The target was a DUF4936 family protein from Bacillales.

Target sequence: MLTVFIEYKLDTEKRSHALRLLTSMAGRMEAMGAHQYRLMEGLDQPGLFVETFEVETVQIYEEIKANRLADQDFCDCISGGAAKLHVWAFRPA

Starting binder sequence: NTEEEFERLFAELVELYGLEFKAAIEYARTGSPEAARLIEEYRERIAAVEQQLLEVIAEMDREAQ

Structure prediction before any mutation:
Amino acid sequence: MLTVFIEYKLDTEKRSHALRLLTSMAGRMEAMGAHQYRLMEGLDQPGLFVETFEVETVQIYEEIKANRLADQDFCDCISGGAAKLHVWAFRPA
Amino acid sequence: NTEEEFERLFAELVELYGLEFKAAIEYARTGSPEAARLIEEYRERIAAVEQQLLEVIAEMDREAQ
């Protein structure tokens, strides 16, 4: 089981559009094999978001990463675009 | 207005994710059946708020036409 983190800062002017897209993100990620999806916004940094979930395999992680980086509608809401969508996976220590 | 309602519901959604996370930590620490029940309860409430958000989004889209 791997833990995935997705971190980005939204462009202030595109916040409303991004939040509408995020309303369905849990279902999208779970359909791709994510478990226990969580969404968090930075306490002292409005617009900074972290999504976290668990996946069973590296292949599922890589498919989700590629899907998120290719999601132009969502990435256009990120300050700095897709290059600033940070995606990591971690093994249990 | 509908945008204000959207922002209110989305803030509630994020708060529920935080409550579920806290319950998940307690379950990991103790194995408590109470913590397991809270996890399931919060997940059900999250799903309900997501449905309300989808309805508000649909209303906002109608108002923009």

All structures and outcomes here were computed, and none was measured in an experiment.

The first design made two replacements in the binder, F6S and F21N, and was a poorer predicted binder than the starting sequence. Phe6 had rested against the target's Leu19 and Arg20, and Phe21 against its Arg38. With small polar side chains in place of both rings, the binder could not be placed reliably, plausibly because it had lost nonpolar contact surface.

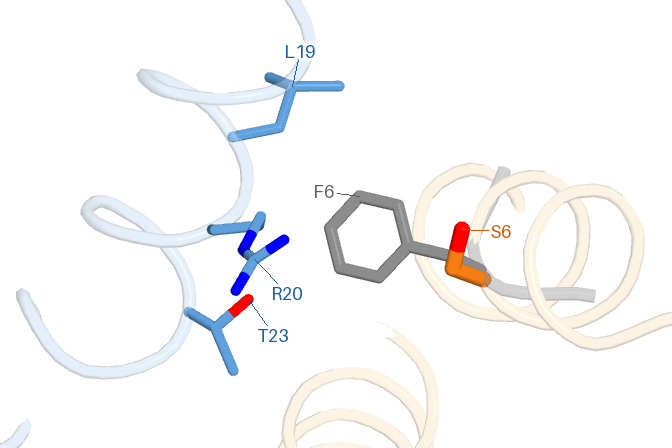
F6S laid onto the earlier pose, with the old side chain in gray, the new one in orange, and target Leu19, Arg20 and Thr23 in blue. Dashes in these pictures mark polar contacts in a single prediction; a bond that most other predictions lack is treated as absent in the text.

Combining F10I, F21Y and M60T also gave a poorer predicted binder, with an uncertain position on the target. Binder Phe10 had nestled among the target's Leu19, Leu22 and Leu39, a greasy patch that the shorter isoleucine may have filled less well. Its effect could not be separated from adding a hydroxyl near target Arg38 or removing the methionine that had grazed target Arg20.

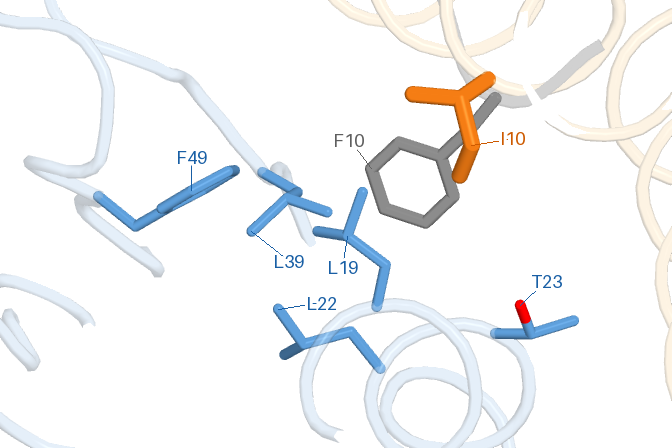
F10I laid onto the earlier pose, with target Leu19, Leu22, Thr23, Leu39 and Phe49.

F21L with E50Q produced a better predicted binder, which became the parent sequence for further replacements. On the binder's first helix, Leu21 leaned against target Arg38 as phenylalanine had. On its second, Gln50 kept the glutamate's faint contact with target Thr23 and Ala26. These similar contacts did not explain the gain.

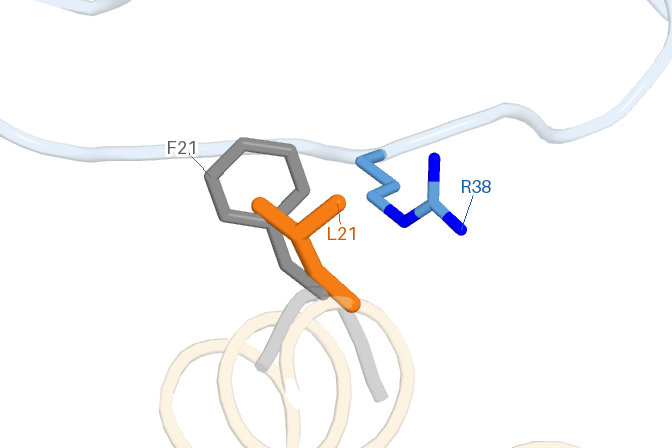
F21L beside target Arg38.

The next design, F6V plus R43A, was a far poorer predicted binder than the new parent sequence, and no dependable complex emerged. Binder Phe6 had covered target Leu19 and Arg20, while binder Arg43 had formed a hydrogen bond to target Gln36. Valine has less reach than phenylalanine and alanine's side chain cannot hydrogen bond, so either loss could have mattered.

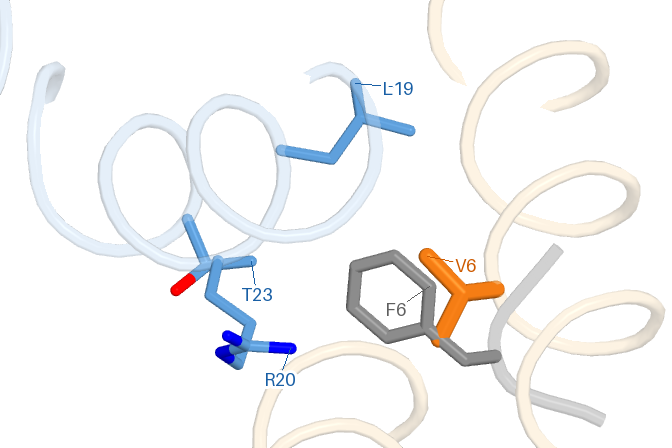
F6V with target Leu19, Arg20 and Thr23.

F10E and E20W together made a much poorer predicted binder, whose placement was unresolved. The first put a charge where Phe10 had met the target's leucine patch, and burying a charge among hydrocarbons is usually costly. The second removed the salt bridge between binder Glu20 and target Arg38.

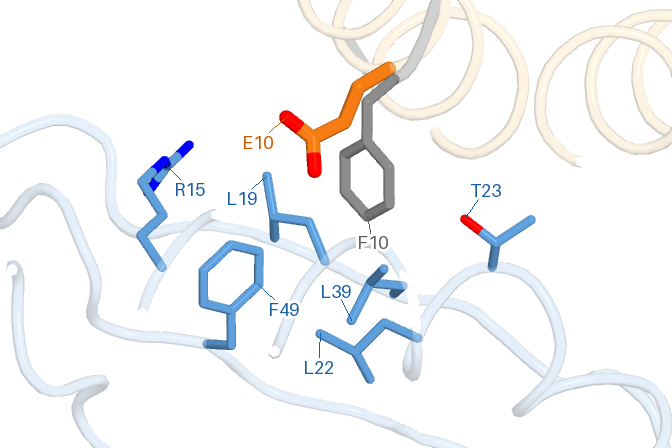
F10E laid onto the earlier pose, with target residues including Leu19, Leu22 and Leu39.

With F6M and Y17S, the design was again a far poorer predicted binder. Binder Tyr17 had lain across target Tyr37, Arg38 and Leu39, where a loop runs into a strand, and serine is too small to span that stretch. Flexible methionine may also have been an imperfect substitute for the ring against target Leu19 and Arg20, though the model was too uncertain to show new contacts.

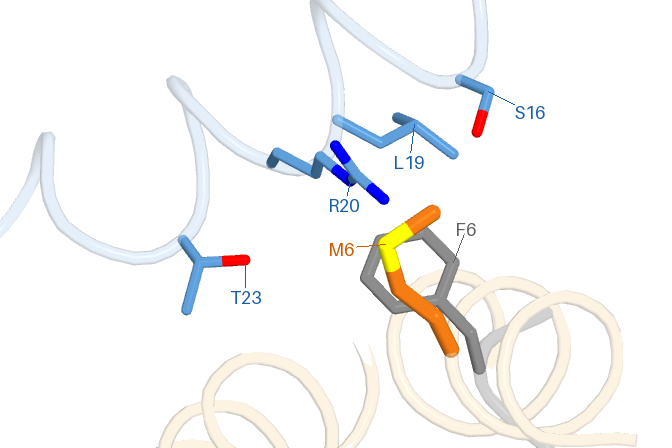
F6M with target Ser16, Leu19, Arg20 and Thr23.

A design carrying F10W, L21F and Q50R came out as a much poorer predicted binder and lacked a trustworthy orientation. Tryptophan may have been too bulky for the target leucines that had accommodated Phe10. However, the design also restored a ring beside target Arg38 and introduced a long, charged side chain where Gln50 had skimmed target Thr23 and Ala26.

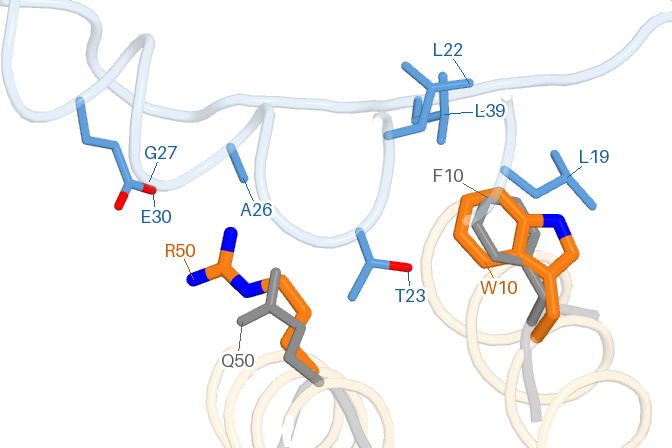
F10W and Q50R with target residues including Leu19, Leu22, Thr23, Ala26 and Leu39.

V14S, Y17L and L54E yielded a far poorer predicted binder that could not be positioned with confidence. Binder Val14 had lightly met target Leu39, Met40 and Glu41, Tyr17 had covered the target from Tyr37 to Leu39, and Leu54 had sat against target Thr23. Losing a ring and making two nonpolar positions polar probably eroded the contact face of both binder helices.

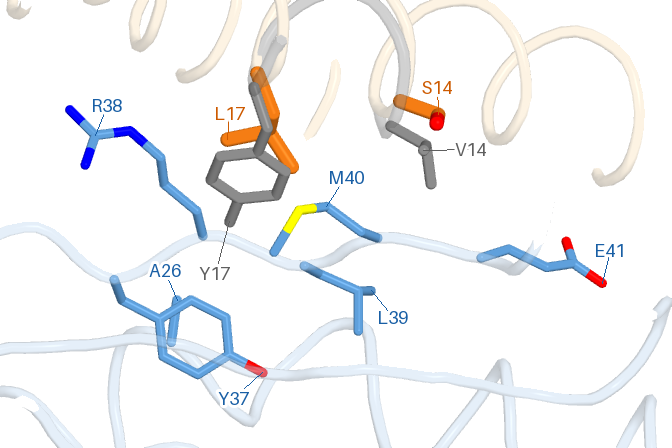
Y17L and V14S laid onto the earlier pose, with target Ala26 and Tyr37 through Glu41.

Pairing E7L with D61Q led to a much poorer predicted binder, again without a reliable arrangement. Binder Glu7 had only brushed target Arg15, Ser16 and Leu19, but Asp61 had made a salt bridge with target Arg20. Both replacements removed a negative charge near a target arginine, suggesting that charge pairing mattered along this target helix.

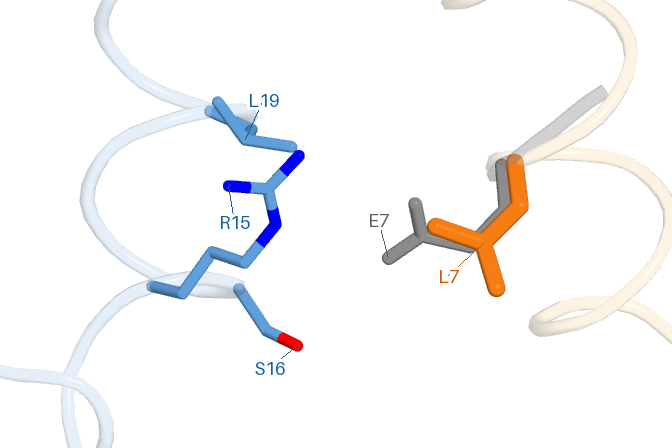
E7L laid onto the earlier pose, with target Arg15, Ser16 and Leu19.

The design with L53F and L54M was a far poorer predicted binder too. Both binder leucines had pressed against target Thr23, and once they were replaced the binding mode was unclear. Since phenylalanine and methionine are also hydrophobic, the result suggested that side-chain shape counted here as well as greasiness.

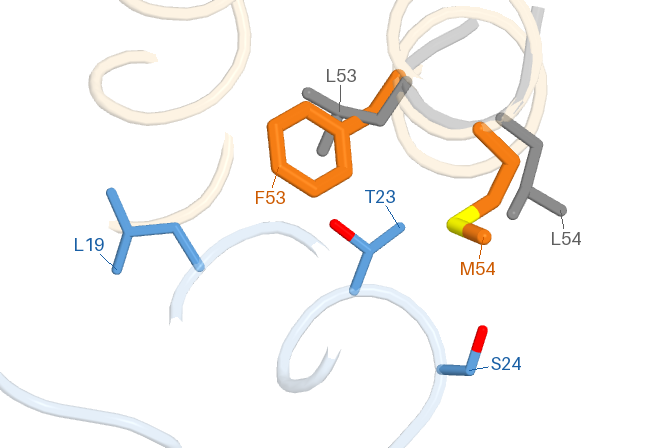
L54M and L53F laid onto the earlier pose, with target Leu19, Thr23 and Ser24.

L54Y and I57E resulted in a poorer predicted binder. Tyr54 made only glancing contact with target Thr23 and Ser24, where leucine had sat firmly against Thr23. Binder Ile57 had lain against target Arg20 and Thr23; its glutamate replacement formed a salt bridge to the arginine and stayed against the threonine, adding a hydrogen bond. Binder Phe6 and Phe10 also gained contact with target Thr23, while binder Arg43 lost its hydrogen bond to target Gln36. The new polar interactions may not have repaid the cost of stripping water from a glutamate and loosening the fit at position 54.

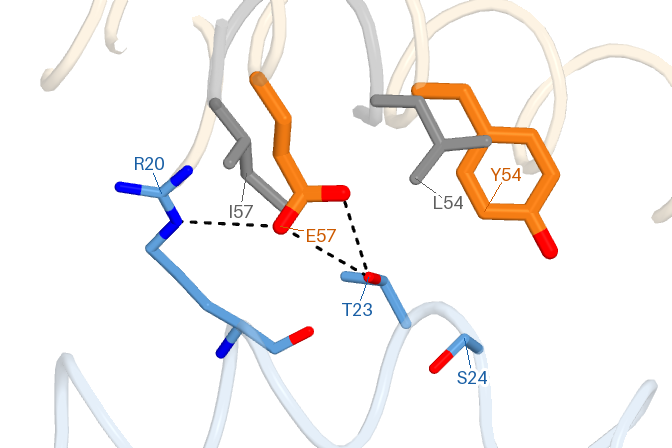
I57E and L54Y with target Arg20, Thr23 and Ser24.

Next came L21V and D61T, a much poorer predicted binder with no well-defined placement. Valine is shorter than the leucine that had reached target Arg38, and threonine cannot reproduce Asp61's salt bridge to target Arg20. Both new residues also branch close to the backbone, which may have unsettled the binder's helices.

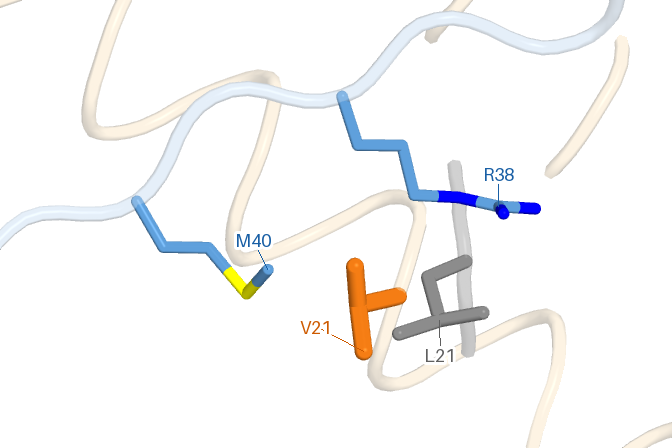
L21V with target Arg38 and Met40.

Introducing A24L, L53G and L54S left a far poorer predicted binder, and its contacts could not be assigned reliably. Glycine and serine took away the two leucine side chains at target Thr23, and glycine tends to weaken helices. Leucine also added bulk where binder Ala24 had just reached target Arg38, so the damage could have come from either site.

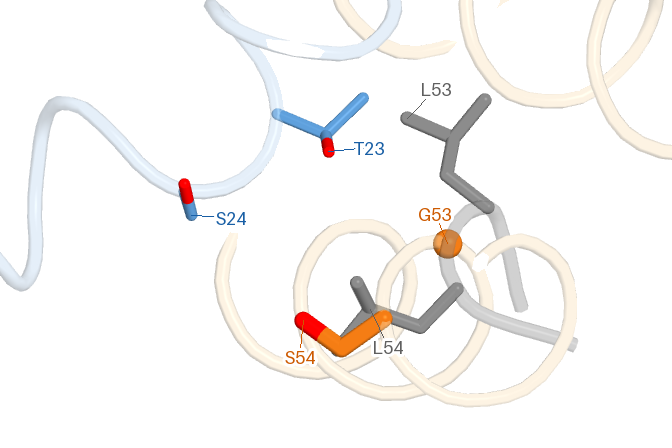
L54S and L53G with target Thr23 and Ser24.

E40V and R45Q made the design a better predicted binder, and both were carried into the parent sequence. These positions on the binder's second helix had no consistent contact with the target before or after. An indirect effect through charge or conformation was possible, but the contacts offered no explanation.

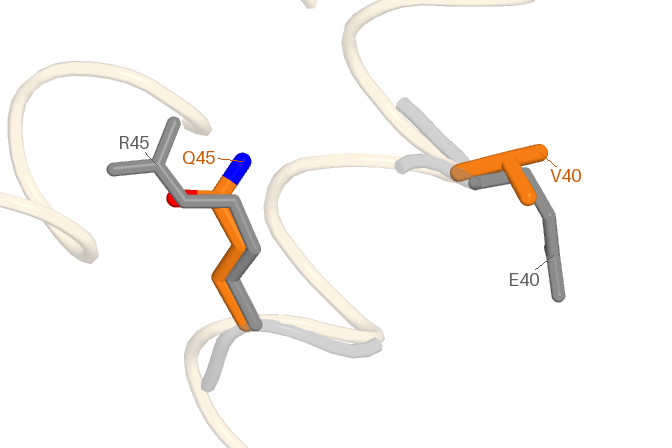
E40V and R45Q, with no target residue close enough to be drawn.

Adding K22G, A24S and E44A gave a better predicted binder again, and this became the parent sequence. Binder Ala24 had been at the fringe of target Arg38, and serine's hydroxyl now formed a hydrogen bond to it with little added bulk. Binder positions 22 and 44 had no lasting target contact in either form. The new bond was a plausible contributor, although A24S was never tested alone.

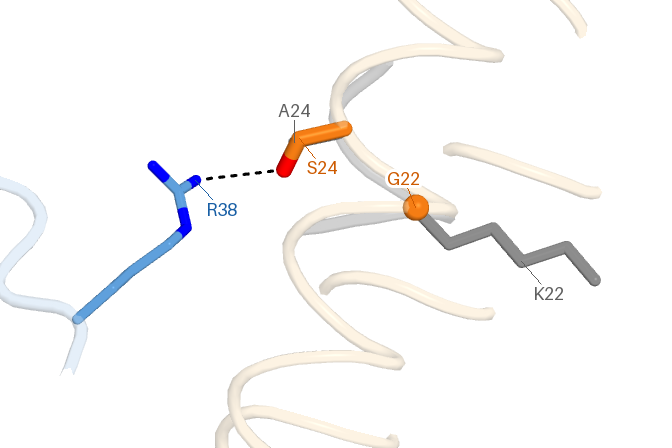
A24S and K22G with target Arg38.

The L13Y and Y17F design was a better predicted binder and took over as the parent sequence. Binder Leu13 had made no stable contact, whereas the longer tyrosine reached target Leu39. Phe17 still covered target Tyr37, Arg38 and Leu39, so those contacts did not require a hydroxyl. Elsewhere, binder Val14 settled against target Leu39 and Met40, and binder Gln50 formed a hydrogen bond to the backbone of target Thr23. Together, the replacements seemed to improve the fit along the target strand.

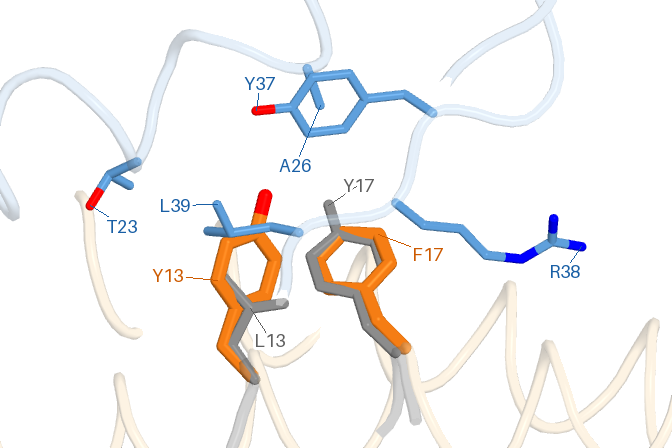
Y17F and L13Y with target Thr23, Ala26, Tyr37, Arg38 and Leu39.

F17Y and L21F restored two starting residues and gave a predicted binder about as good as the parent sequence, which was retained. Tyr17 covered the same target stretch from Tyr37 to Leu39, and Phe21 met target Arg38 as leucine had. Unless opposing effects cancelled, both positions tolerated either residue. That hinted, without proving it, that L13Y and E50Q had contributed to the earlier gains.

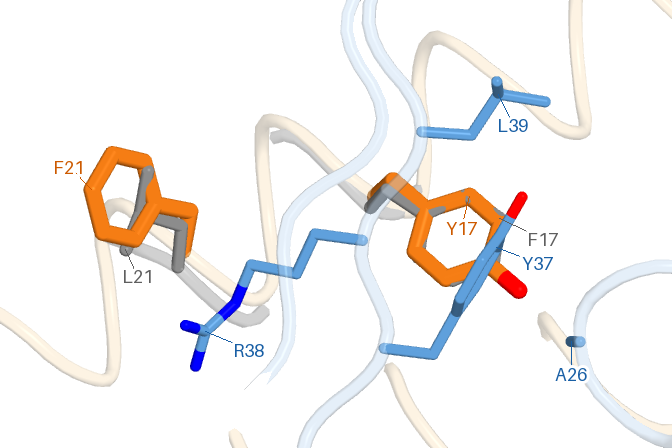
F17Y and L21F with target Ala26, Tyr37, Arg38 and Leu39.

With E7L and R43H, the design became a far poorer predicted binder. In the parent sequence, Glu7 had formed a salt bridge with target Arg15, while Arg43 had sat near the like charge of target Arg38. Neither new residue kept a steady contact, and the binder shifted on the target. Any relief from repulsion was apparently outweighed, perhaps by the loss of the salt bridge.

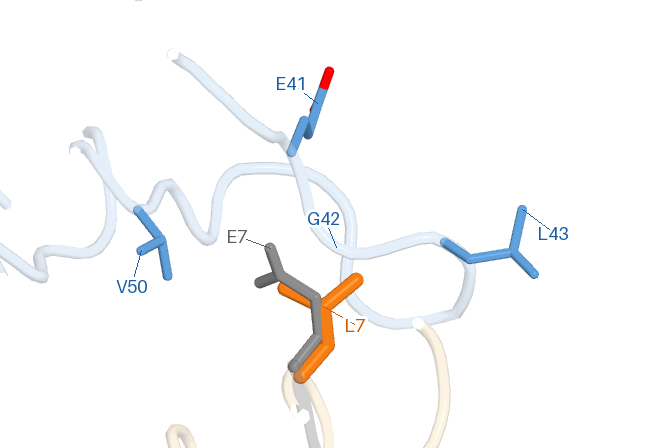
E7L with the old binder laid onto the new pose, alongside target Glu41, Gly42, Leu43 and Val50.

S24W combined with L54S was a much poorer predicted binder. Trp24 gave up serine's hydrogen bond to target Arg38 and only grazed that residue and target Gln36. Ser54 no longer held the leucine's contact with target Thr23. Binder Glu7 also lost its salt bridge to target Arg15, and binder Val14 its close fit against target Leu39, suggesting that the disturbance spread across the interface.

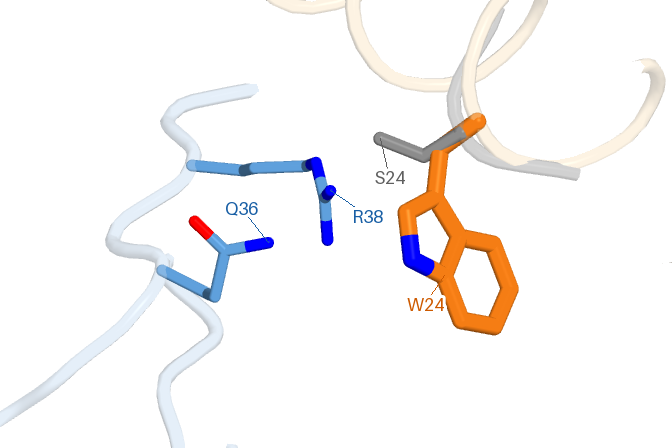
S24W with target Gln36 and Arg38.

The best design overall was the one that added L13Y and Y17F to the inherited F21L, E50Q, E40V, R45Q, K22G, A24S and E44A. It was a far better predicted binder than the starting sequence, and its interface was modelled with confidence.

Final binder sequence: NTEEEFERLFAEYVELFGLELGASIEYARTGSPEAARLIVEYRAQIAAVQQQLLEVIAEMDREAQ

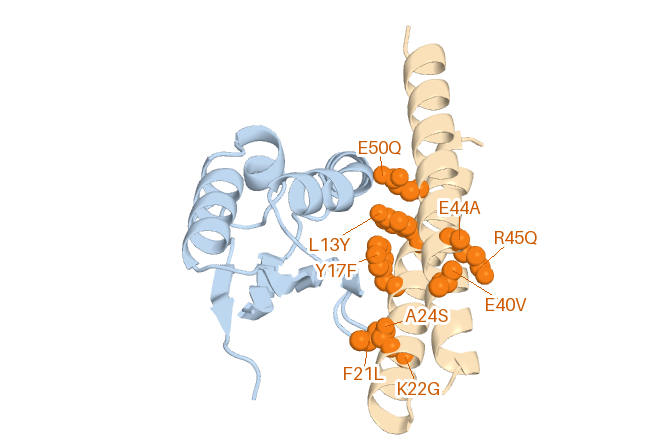
The whole final complex, with the target in pale blue, the binder in pale orange, and side chains that differ from the start as orange spheres.

For this target, the predictions favored a hydrophobic face spread over two binder helices. On the first, Phe6 covered target Leu19 and Arg20, and Phe10 fitted among target Leu19, Leu22 and Leu39. Binder Tyr13, Val14 and either phenylalanine or tyrosine at 17 extended that face along the target from Tyr37 to Met40, with leucine or phenylalanine at 21 against target Arg38. On the second helix, Leu53, Leu54 and Ile57 gathered around target Thr23, while Ile57 and Met60 met target Arg20.

Around that face, the predictions favored acidic partners for the target's arginines: binder Glu7 for Arg15, Glu20 for Arg38 and Asp61 for Arg20. Neutral polar side chains supplied hydrogen bonds, from the small binder Ser24 to target Arg38 and from binder Gln50 to the backbone of target Thr23.

Because replacements always came in groups, the case against any single one remained an inference. Still, the predictions disfavored designs that replaced the binder's phenylalanines at 6 or 10, removed the ring at 17, put a bulky residue at 24, exchanged the aliphatic side chains at 53, 54 or 57, or gave up the acids facing the target's arginines.